# Design review: a nanobody against a nucleotidyl transferase domain protein

The starting design was a 126-residue nanobody (VHH), modelled against a polymerase nucleotidyl transferase domain-containing protein from Alphaproteobacteria.

Target sequence: MEKDAVIAKLREHEGELRAAGVQALSLFGSVARGDANEQSDVDVVVQLDDDVMGRGFDYFGSLAALKEKLEFILGKPVDIVSEPIHKPRLAKEIAKDRTLAF

Starting nanobody: QVQLVESGGGLVQAGGSLRLSCAASGRIFSIDAMGWYRQAPGKQRELVAAIMSDGSTNYGDFVKGRFTISRGNAKNTVYLQMNSLSVEDTAVYYCAAFSLEYYDGDRIRYSLASYWGQGTQVTVSS

Predicted starting complex, target first:
């Protein structure tokens, strides 16, 4: 699935994703660069609403459910990273090719 | 591959105690949280207890101080001490672990990984 098609699909479900706690969503990695193949995961970075996601262990469960929702929407495996990105090297790598979906 | 191995379930009389254990094994980069969910027949899975990598804990409201989660001496091992058990505590108890970093072959991926045990039955008789 090409970058523009992924963004269009995510935008179609923006209301549902915002209700699930997503305040902003960007692509990064091979889909964002345009060099993904059919075996590639879709890499996303999200800004999340803590009130919706919960705290502690509940946060991890909510994040897992959000990942499944994205996988259903896109029909592909999804890797999910939430902001803030604490690892400087990862943040730098994401910044190179991140592309805002909404 | 990370595997969670649970033990300590079984049959116990009301008012009694059980201690569950869960150990994560395999090629582990990190674990950020470990804990327990339970599911009784006809009910949704619910949080029992969890411990984060920073040592903080949280419990389901129904626990009411009866259960305590702790880390074992071995890294990536947790225990759940369950006291004052009642019939309402009868369920399958699942150990779960979450990580935001995991091995994918020789690479480290920075994404959510979730791991689940097979479940252990706890039955409380009156």
């Amino acid at each position: 699935m090409e970058k523009d098609a992924v963004i269009a699909k995510l935008r179609e479900h923006e209301g549902e994703l915002r209700a699930a706690g997503v305040q902003a969503l960007s692509l990064f990695g091979s889909v964002a660069r345009g060099d993904a193949n059919e075996q590639s995961d879709v890499d996303v970075v999200v800004q999340l609403d803590d009130d919706v996601m919960g705290r502690g262990f509940d946060y991890f469960g909510s994040l897992a459910a959000l990942k499944e929702k994205l996988e259903f929407i896109l029909g592909k495996p999804v890797d999910i990273v939430s902001e803030p990105i604490h690892k400087p090297r990862l943040a730098k790598e994401i910044a190179k090719d991140r592309t805002l979906a909404f | 591959q990370v595997q969670l191995v649970e033990s300590g379930g079984g049959l116990v009389q009301a008012g009694g105690s059980l201690r569950l254990s869960c150990a994560a094994s395999g090629r582990i980069f990190s674990i950020d949280a470990m804990g327990w969910y339970r599911q009784a027949p006809g009910k949704q899975r619910e949080l029992v207890a969890a411990i984060m990598s920073d040592g903080s804990t949280n419990y389901g409201d129904f626990v009411k101080g009866r259960f305590t989660i702790s880390r074992g001496n071995a890294k990536n091992t947790v225990y759940l001490q369950m006291n004052s058990l009642s019939v309402e505590d009868t369920a399958v108890y699942y150990c779960a672990a979450f990580s935001l970093e995991y091995y994918d072959g020789d690479r480290i991926r920075y994404s959510l990984a979730s791991y689940w045990g097979q479940g252990t039955q706890v039955t409380v008789s009156s």

All structures and binding effects described here were computed rather than measured. Numbering runs sequentially along each chain, not by an antibody scheme.

The binder surrounded target loop residue Phe57 with Ala33, Tyr37, Leu47, Ala50, Met52 and Phe98, while its Asp32, Ala33, Phe98 and Leu100 met the target's helical Phe60. In CDR3, Glu101 formed a salt bridge with target Lys87, and Arg109 paired with target Asp43 and Asp79. Binder Tyr110 lay against target Lys87 and Leu90, Ser111 hydrogen-bonded to the backbone of target Ile80, and Leu112 rested on target Leu63 and Ala64.

This design served as the initial lead, and each set of binder substitutions was made on the current lead and compared with it.

## 1. Asn58→Val, Phe98→Met, Tyr110→Met

Predicted affinity decreased with Asn58→Val, Phe98→Met and Tyr110→Met. The binder gave up aromatic rings that had touched target Phe57, Phe60, Lys87 and Leu90. That may have cost packing, but no reliable pose emerged to confirm it.

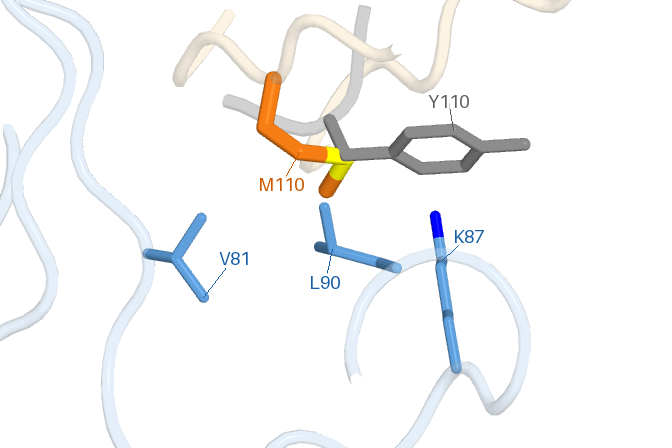
Tyr110→Met, with the old side chain in gray, the new one in orange, and target Val81, Lys87 and Leu90 in blue. Dashes in these pictures mark polar contacts in a single prediction; the text follows the consensus of the predictions, so the two can differ.

## 2. Asp32→Tyr, Leu112→Ala

Asp32→Tyr with Leu112→Ala was disfavored by the calculation. Alanine has little of the nonpolar surface that leucine had offered target Leu63 and Ala64, a plausible cost, although the new contacts were uncertain.

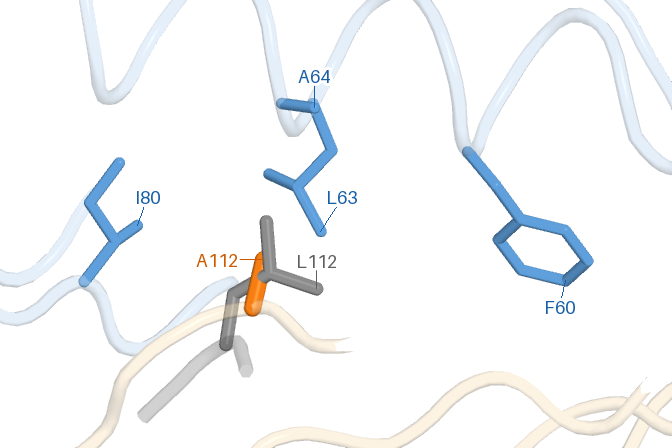
Leu112→Ala beside target Phe60, Leu63, Ala64 and Ile80.

## 3. Ala96→Trp, Leu112→Thr

Ala96→Trp and Leu112→Thr were predicted to destabilize the complex. Ala96 had only grazed target Phe57, and tryptophan may not have fitted there, while threonine brought a hydroxyl to a nonpolar contact. The pose was too uncertain to test either idea.

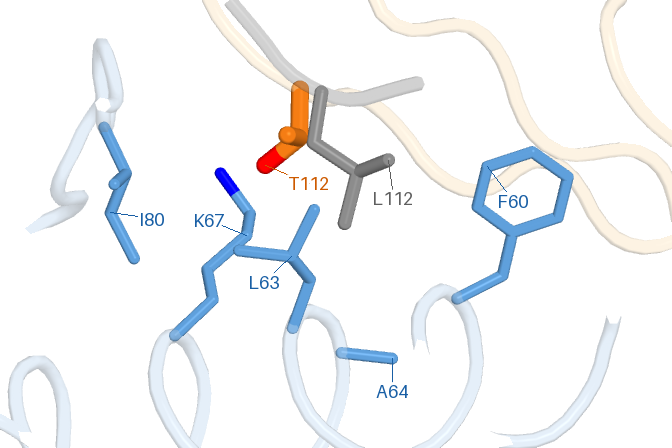
Leu112→Thr with target Leu63, Ala64, Lys67 and Ile80.

## 4. Asp32→Ile, Asn58→Tyr, Tyr102→Asn

The modelled interaction got weaker with Asp32→Ile, Asn58→Tyr and Tyr102→Asn. Asp32 had leaned on target Phe60, whereas the other two residues made only glancing contacts. Without a dependable structure, the cause remained open.

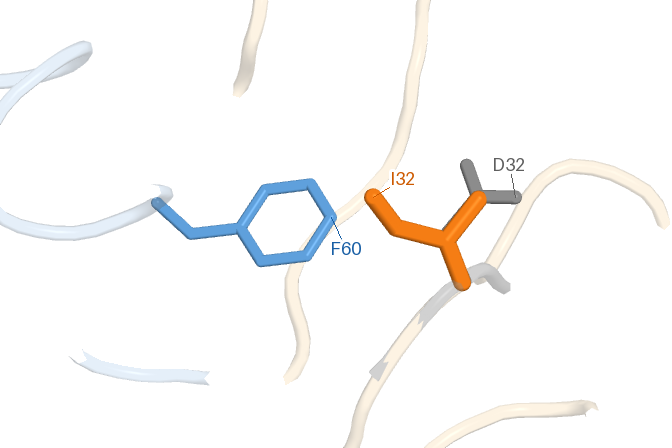
Asp32→Ile near target Phe60, overlaid on the earlier design's pose.

## 5. Ala33→Glu, Leu112→Ile, Ala113→Pro

Ala33→Glu, Leu112→Ile and Ala113→Pro were expected to reduce affinity. The binder could not be placed confidently. Ala113 had no lasting target contact, but a proline next to a β-branched isoleucine could have distorted the CDR3 segment facing target Leu63 and Ala64.

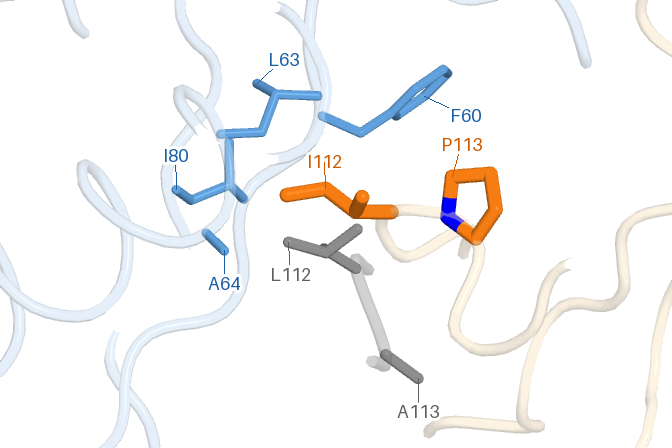
Leu112→Ile and Ala113→Pro with target Phe60, Leu63, Ala64 and Ile80.

## 6. Ala33→Leu, Tyr102→Trp, Leu112→Asn

The calculation disfavored Ala33→Leu, Tyr102→Trp and Leu112→Asn. Extra bulk beside target Phe57 and Phe60, or a polar amide against target Leu63, might have been responsible, though the geometry was unresolved.

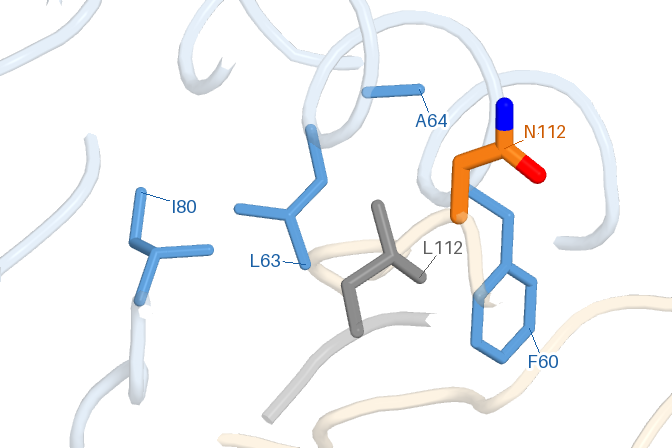
Leu112→Asn superimposed on the earlier pose, with target Leu63, Ala64 and Ile80.

## 7. Ala33→Glu, Glu101→Tyr, Ser114→Pro

Combining Ala33→Glu, Glu101→Tyr and Ser114→Pro lowered predicted affinity, so the starting design remained the current lead. No trustworthy pose was obtained, but neutral tyrosine could not have kept the salt bridge from Glu101 to target Lys87.

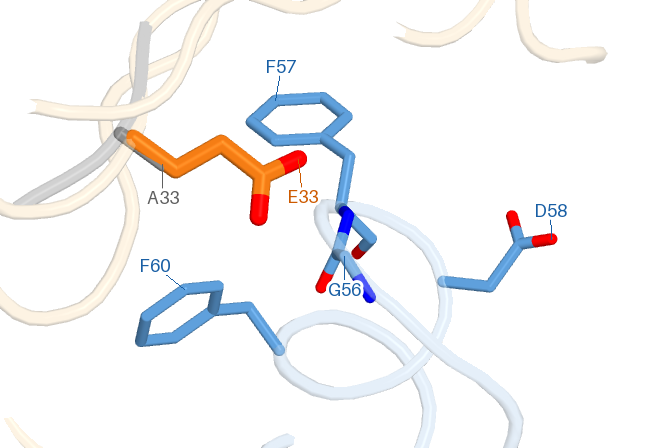
Ala33→Glu laid onto the earlier pose, near target Gly56, Phe57, Asp58 and Phe60.

## 8. Ala33→Glu, Ser111→Thr

With Ala33→Glu and Ser111→Thr, predicted affinity increased greatly, and this design became the current lead. Thr111 lost serine's hydrogen bond to the target backbone but packed against target Ile80 as well as Asp79, perhaps helped by its extra methyl group.

Glu33 kept contact with target Phe60, left target Phe57 and sat near target Asp58, a like-charge pairing that is normally unfavorable. Binder Tyr37, Leu47 and Ala50 also left Phe57. Instead, Tyr37 and Leu47 met target Asp58, with Tyr37 hydrogen-bonding to it. This rearrangement may have outweighed the repulsion, but neither substitution could be credited alone.

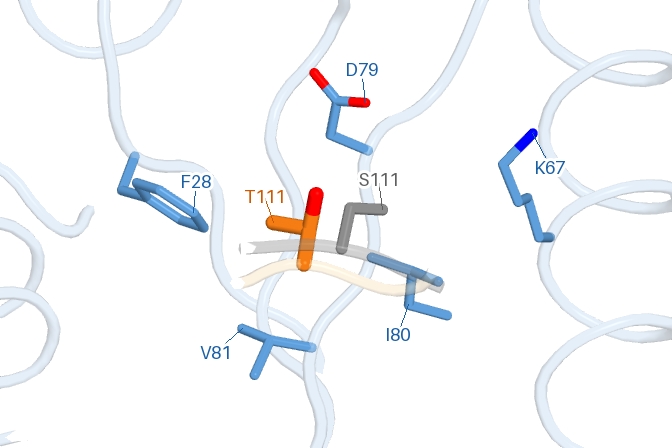
Ser111→Thr with target Asp79, Ile80 and Val81.

## 9. Thr111→Tyr, Leu112→Ser

Thr111→Tyr and Leu112→Ser were predicted to destabilize the complex severely. In the current lead, Leu112 touched target Phe60, Leu63, Ala64 and Ile80 and shared a backbone hydrogen bond with Ile80. Small, polar serine beside a bulky tyrosine probably spoiled that fit, although no clear pose showed how.

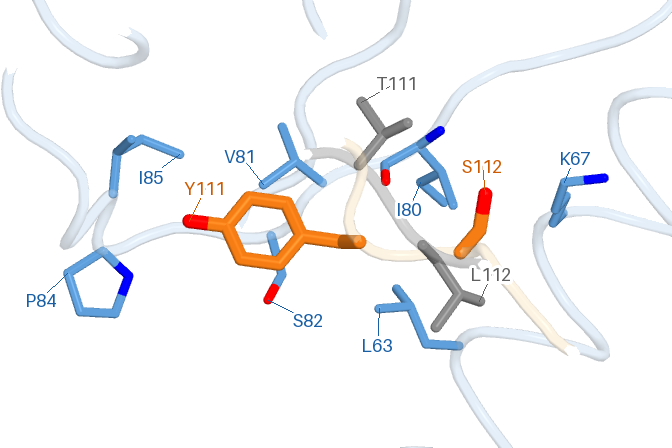
Thr111→Tyr and Leu112→Ser overlaid on the earlier pose, with target Leu63, Lys67, Ile80 and Val81.

## 10. Ser30→Lys, Glu101→Pro, Thr111→Ser

The modelled interaction became much weaker with Ser30→Lys, Glu101→Pro and Thr111→Ser. Proline removed the charge paired with target Lys87, and serine removed a methyl group near target Ile80. Either could have mattered, but the binder's placement was uncertain.

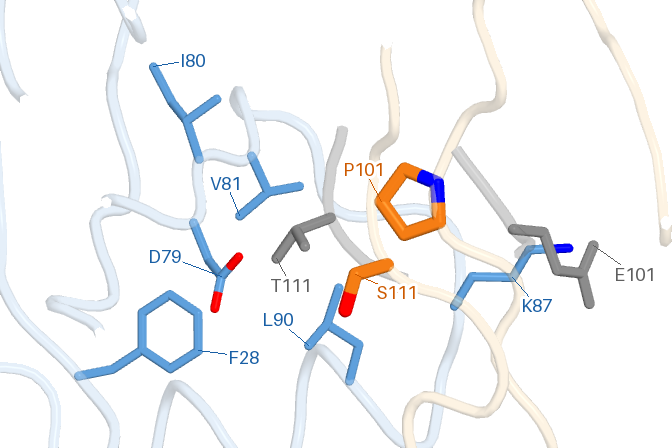
Thr111→Ser and Glu101→Pro on the earlier pose, with target Asp79, Ile80 and Lys87.

## 11. Asn58→Pro, Leu112→Met

Asn58→Pro with Leu112→Met was strongly disfavored by the calculation. Binder Asn58 had rested against target Gly56, and proline may have strained the backbone there, while methionine altered the shape presented to the target helix. Neither explanation had a reliable structure behind it.

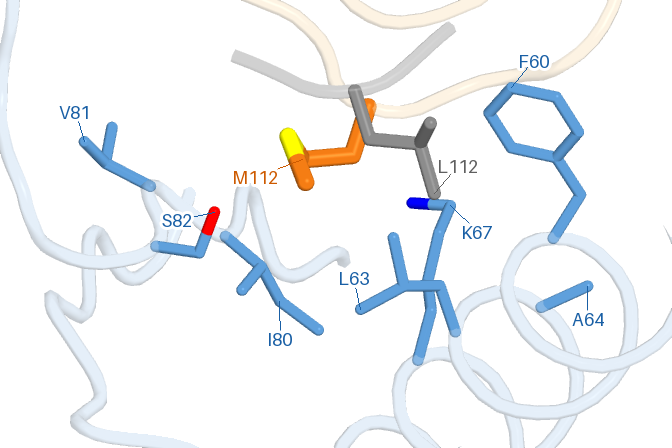
Leu112→Met among target Phe60, Leu63, Ala64 and Ile80.

## 12. Ser56→Glu, Tyr110→Trp, Leu112→Met

Ser56→Glu, Tyr110→Trp and Leu112→Met were expected to reduce affinity. Binder position 56 still made no persistent contact, and Trp110 retained target Lys87 and Leu90. Met112 preserved the backbone hydrogen bond and most of leucine's packing but lost target Phe60, a possible contributor to the decline.

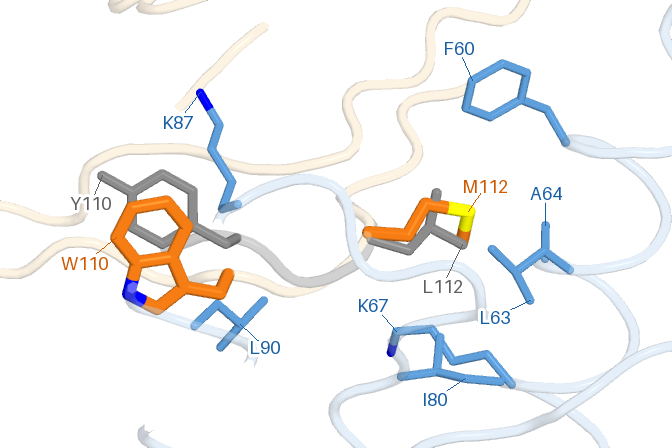
Leu112→Met and Tyr110→Trp with target Phe60, Leu63, Ile80, Lys87 and Leu90.

## 13. Asn58→His, Leu112→Trp

Predicted affinity fell sharply with Asn58→His and Leu112→Trp. Tryptophan may have been too large for leucine's place between the target helix and Ile80, though the new contacts could not be established.

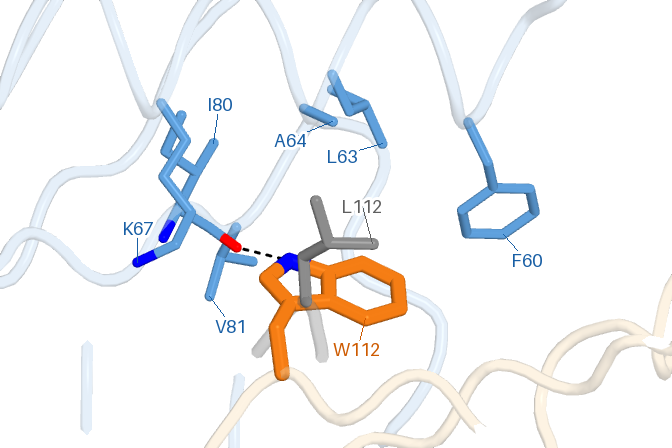
Leu112→Trp beside target Leu63, Ala64, Lys67 and Ile80.

## 14. Asp54→His, Leu112→Asn, Ser114→Phe

Asp54→His, Leu112→Asn and Ser114→Phe weakened the modelled interaction greatly. Asp54 had no stable contact and Ser114 only brushed target Ala64, making the loss of leucine's nonpolar packing the simplest explanation in the absence of a credible pose.

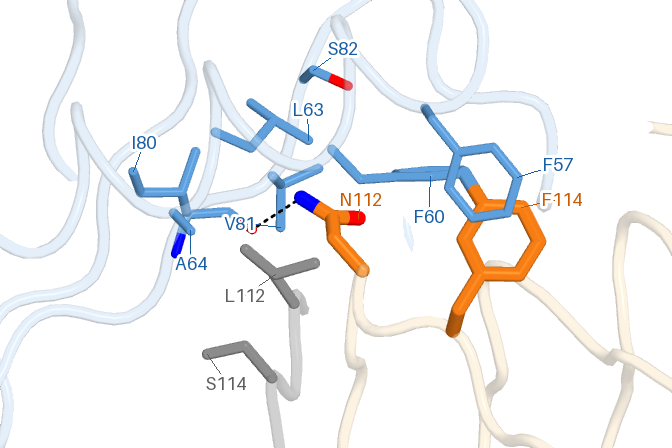
Leu112→Asn and Ser114→Phe with target Phe60, Leu63, Ala64 and Ile80.

## 15. Ser56→Gln, Asn58→Asp, Tyr110→Phe

The calculation strongly disfavored Ser56→Gln, Asn58→Asp and Tyr110→Phe. Binder Gln56, Asp58 and Met52 all gained contact with target Phe57. Phe110 kept target Leu90 but exchanged target Lys87 for Phe28, Asp79, Ile80 and Val81. These added contacts did not explain the result. The lost tyrosine hydroxyl, or a new negative charge near the loop bearing target Asp58, may have played a part.

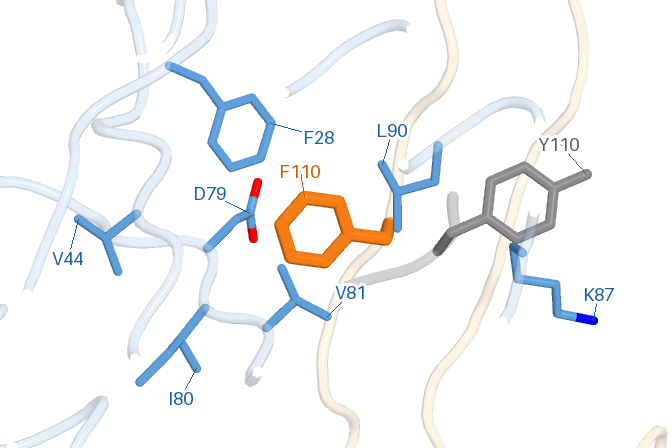
Tyr110→Phe with target Phe28, Asp79, Ile80, Val81, Lys87 and Leu90.

## 16. Ser30→Lys, Asn58→Ile, Leu100→Met

Ser30→Lys, Asn58→Ile and Leu100→Met were predicted to stabilize the complex, and all three were carried into the current lead. Binder Ile58 kept target Gly56 and added target Asp58, while Met100 retained target Phe60 and reached Val81. Lys30, like serine before it, had no steady partner.

Elsewhere, binder Phe98 gained target Gly61, and Tyr37 lost its packing against target Asp58. Broader packing by isoleucine and flexible methionine plausibly helped, but their effects were not separated.

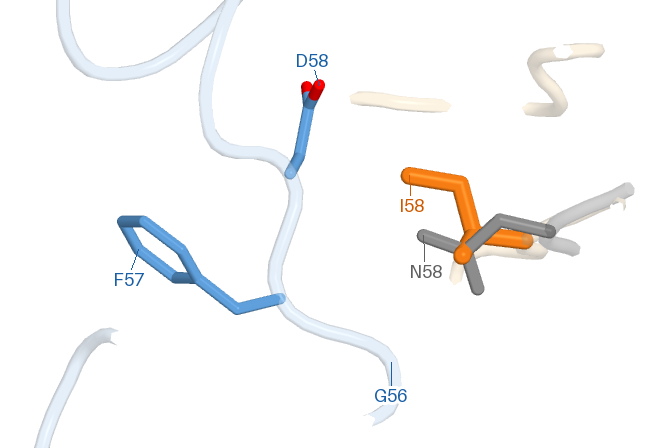
Binder Asn58→Ile beside target Gly56, Phe57 and Asp58.

## 17. Asp32→Leu, Phe98→Thr

Asp32→Leu and Phe98→Thr caused a large drop in predicted affinity. The ring of Phe98 had covered target Phe60, Gly61 and Ala64, a surface threonine was probably too small to span. The variant's own pose was unresolved.

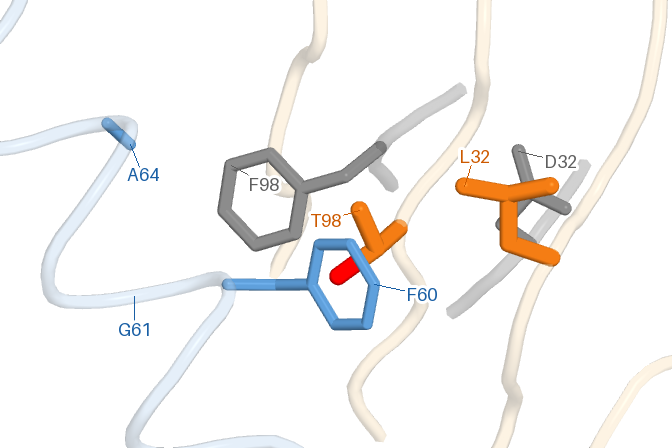
Phe98→Thr and Asp32→Leu with target Phe60, Gly61 and Ala64.

## 18. Glu101→Tyr, Leu112→Tyr, Ser114→Tyr

Glu101→Tyr, Leu112→Tyr and Ser114→Tyr were expected to reduce affinity greatly. They removed the acid paired with target Lys87 and may have crowded the helix around target Ala64, although no dependable model confirmed this.

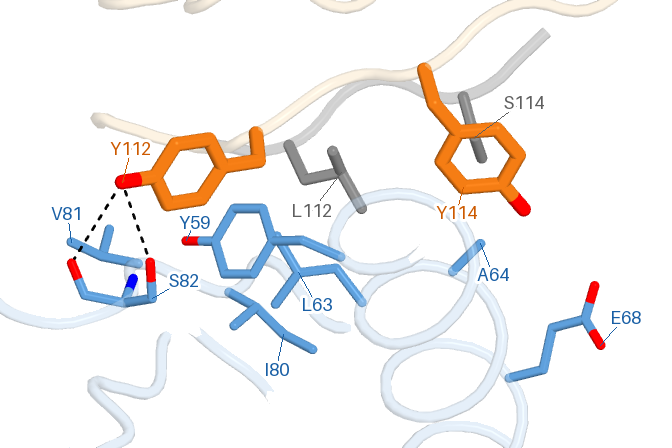
Leu112→Tyr and Ser114→Tyr with target Leu63, Ala64, Glu68 and Ile80.

## The resulting design and what the target favors

Design 16 was the best overall, carrying Ser30→Lys, Ala33→Glu, Asn58→Ile, Leu100→Met and Ser111→Thr. Its predicted affinity was far above that of the starting design, and its interface was modelled with moderate confidence.

Final nanobody: QVQLVESGGGLVQAGGSLRLSCAASGRIFKIDEMGWYRQAPGKQRELVAAIMSDGSTIYGDFVKGRFTISRGNAKNTVYLQMNSLSVEDTAVYYCAAFSMEYYDGDRIRYTLASYWGQGTQVTVSS

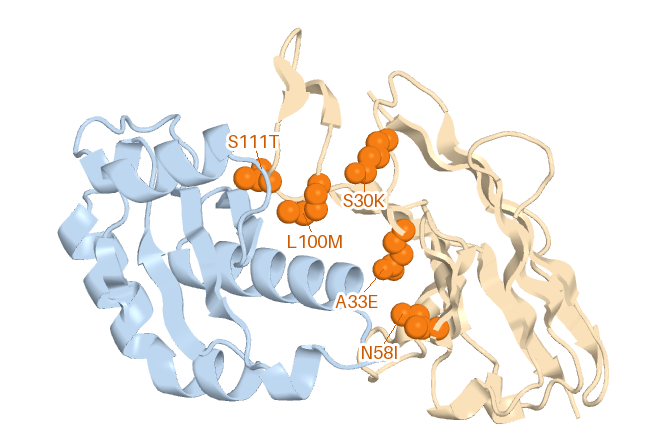
The final complex, with the target pale blue, the binder pale orange and side chains that differ from the start as orange spheres.

The predictions favored nonpolar coverage of the target helix from Phe60 to Ala64 and the strand from Asp79 to Val81. The binder supplied this through aromatic Phe98, flexible Met100, compact Thr111 and Leu112, whose backbone also hydrogen-bonded to target Ile80. At the edge, binder Leu47 and Ile58 packed against target Asp58 and Tyr37 hydrogen-bonded to it, while enclosing target Phe57 proved dispensable. Binder Tyr110 lay against target Lys87, and salt bridges linked Glu101 to that lysine and binder Arg45 to target Glu68.

The calculations favored keeping leucine at binder position 112, phenylalanine at 98, glutamate at 101 and tyrosine at 110. Every design that replaced one of these, or introduced a proline, was disfavored. Because substitutions always came in groups, these preferences are inferences, and Glu33 is best kept with Thr111, the pairing in which its introduction was predicted to help.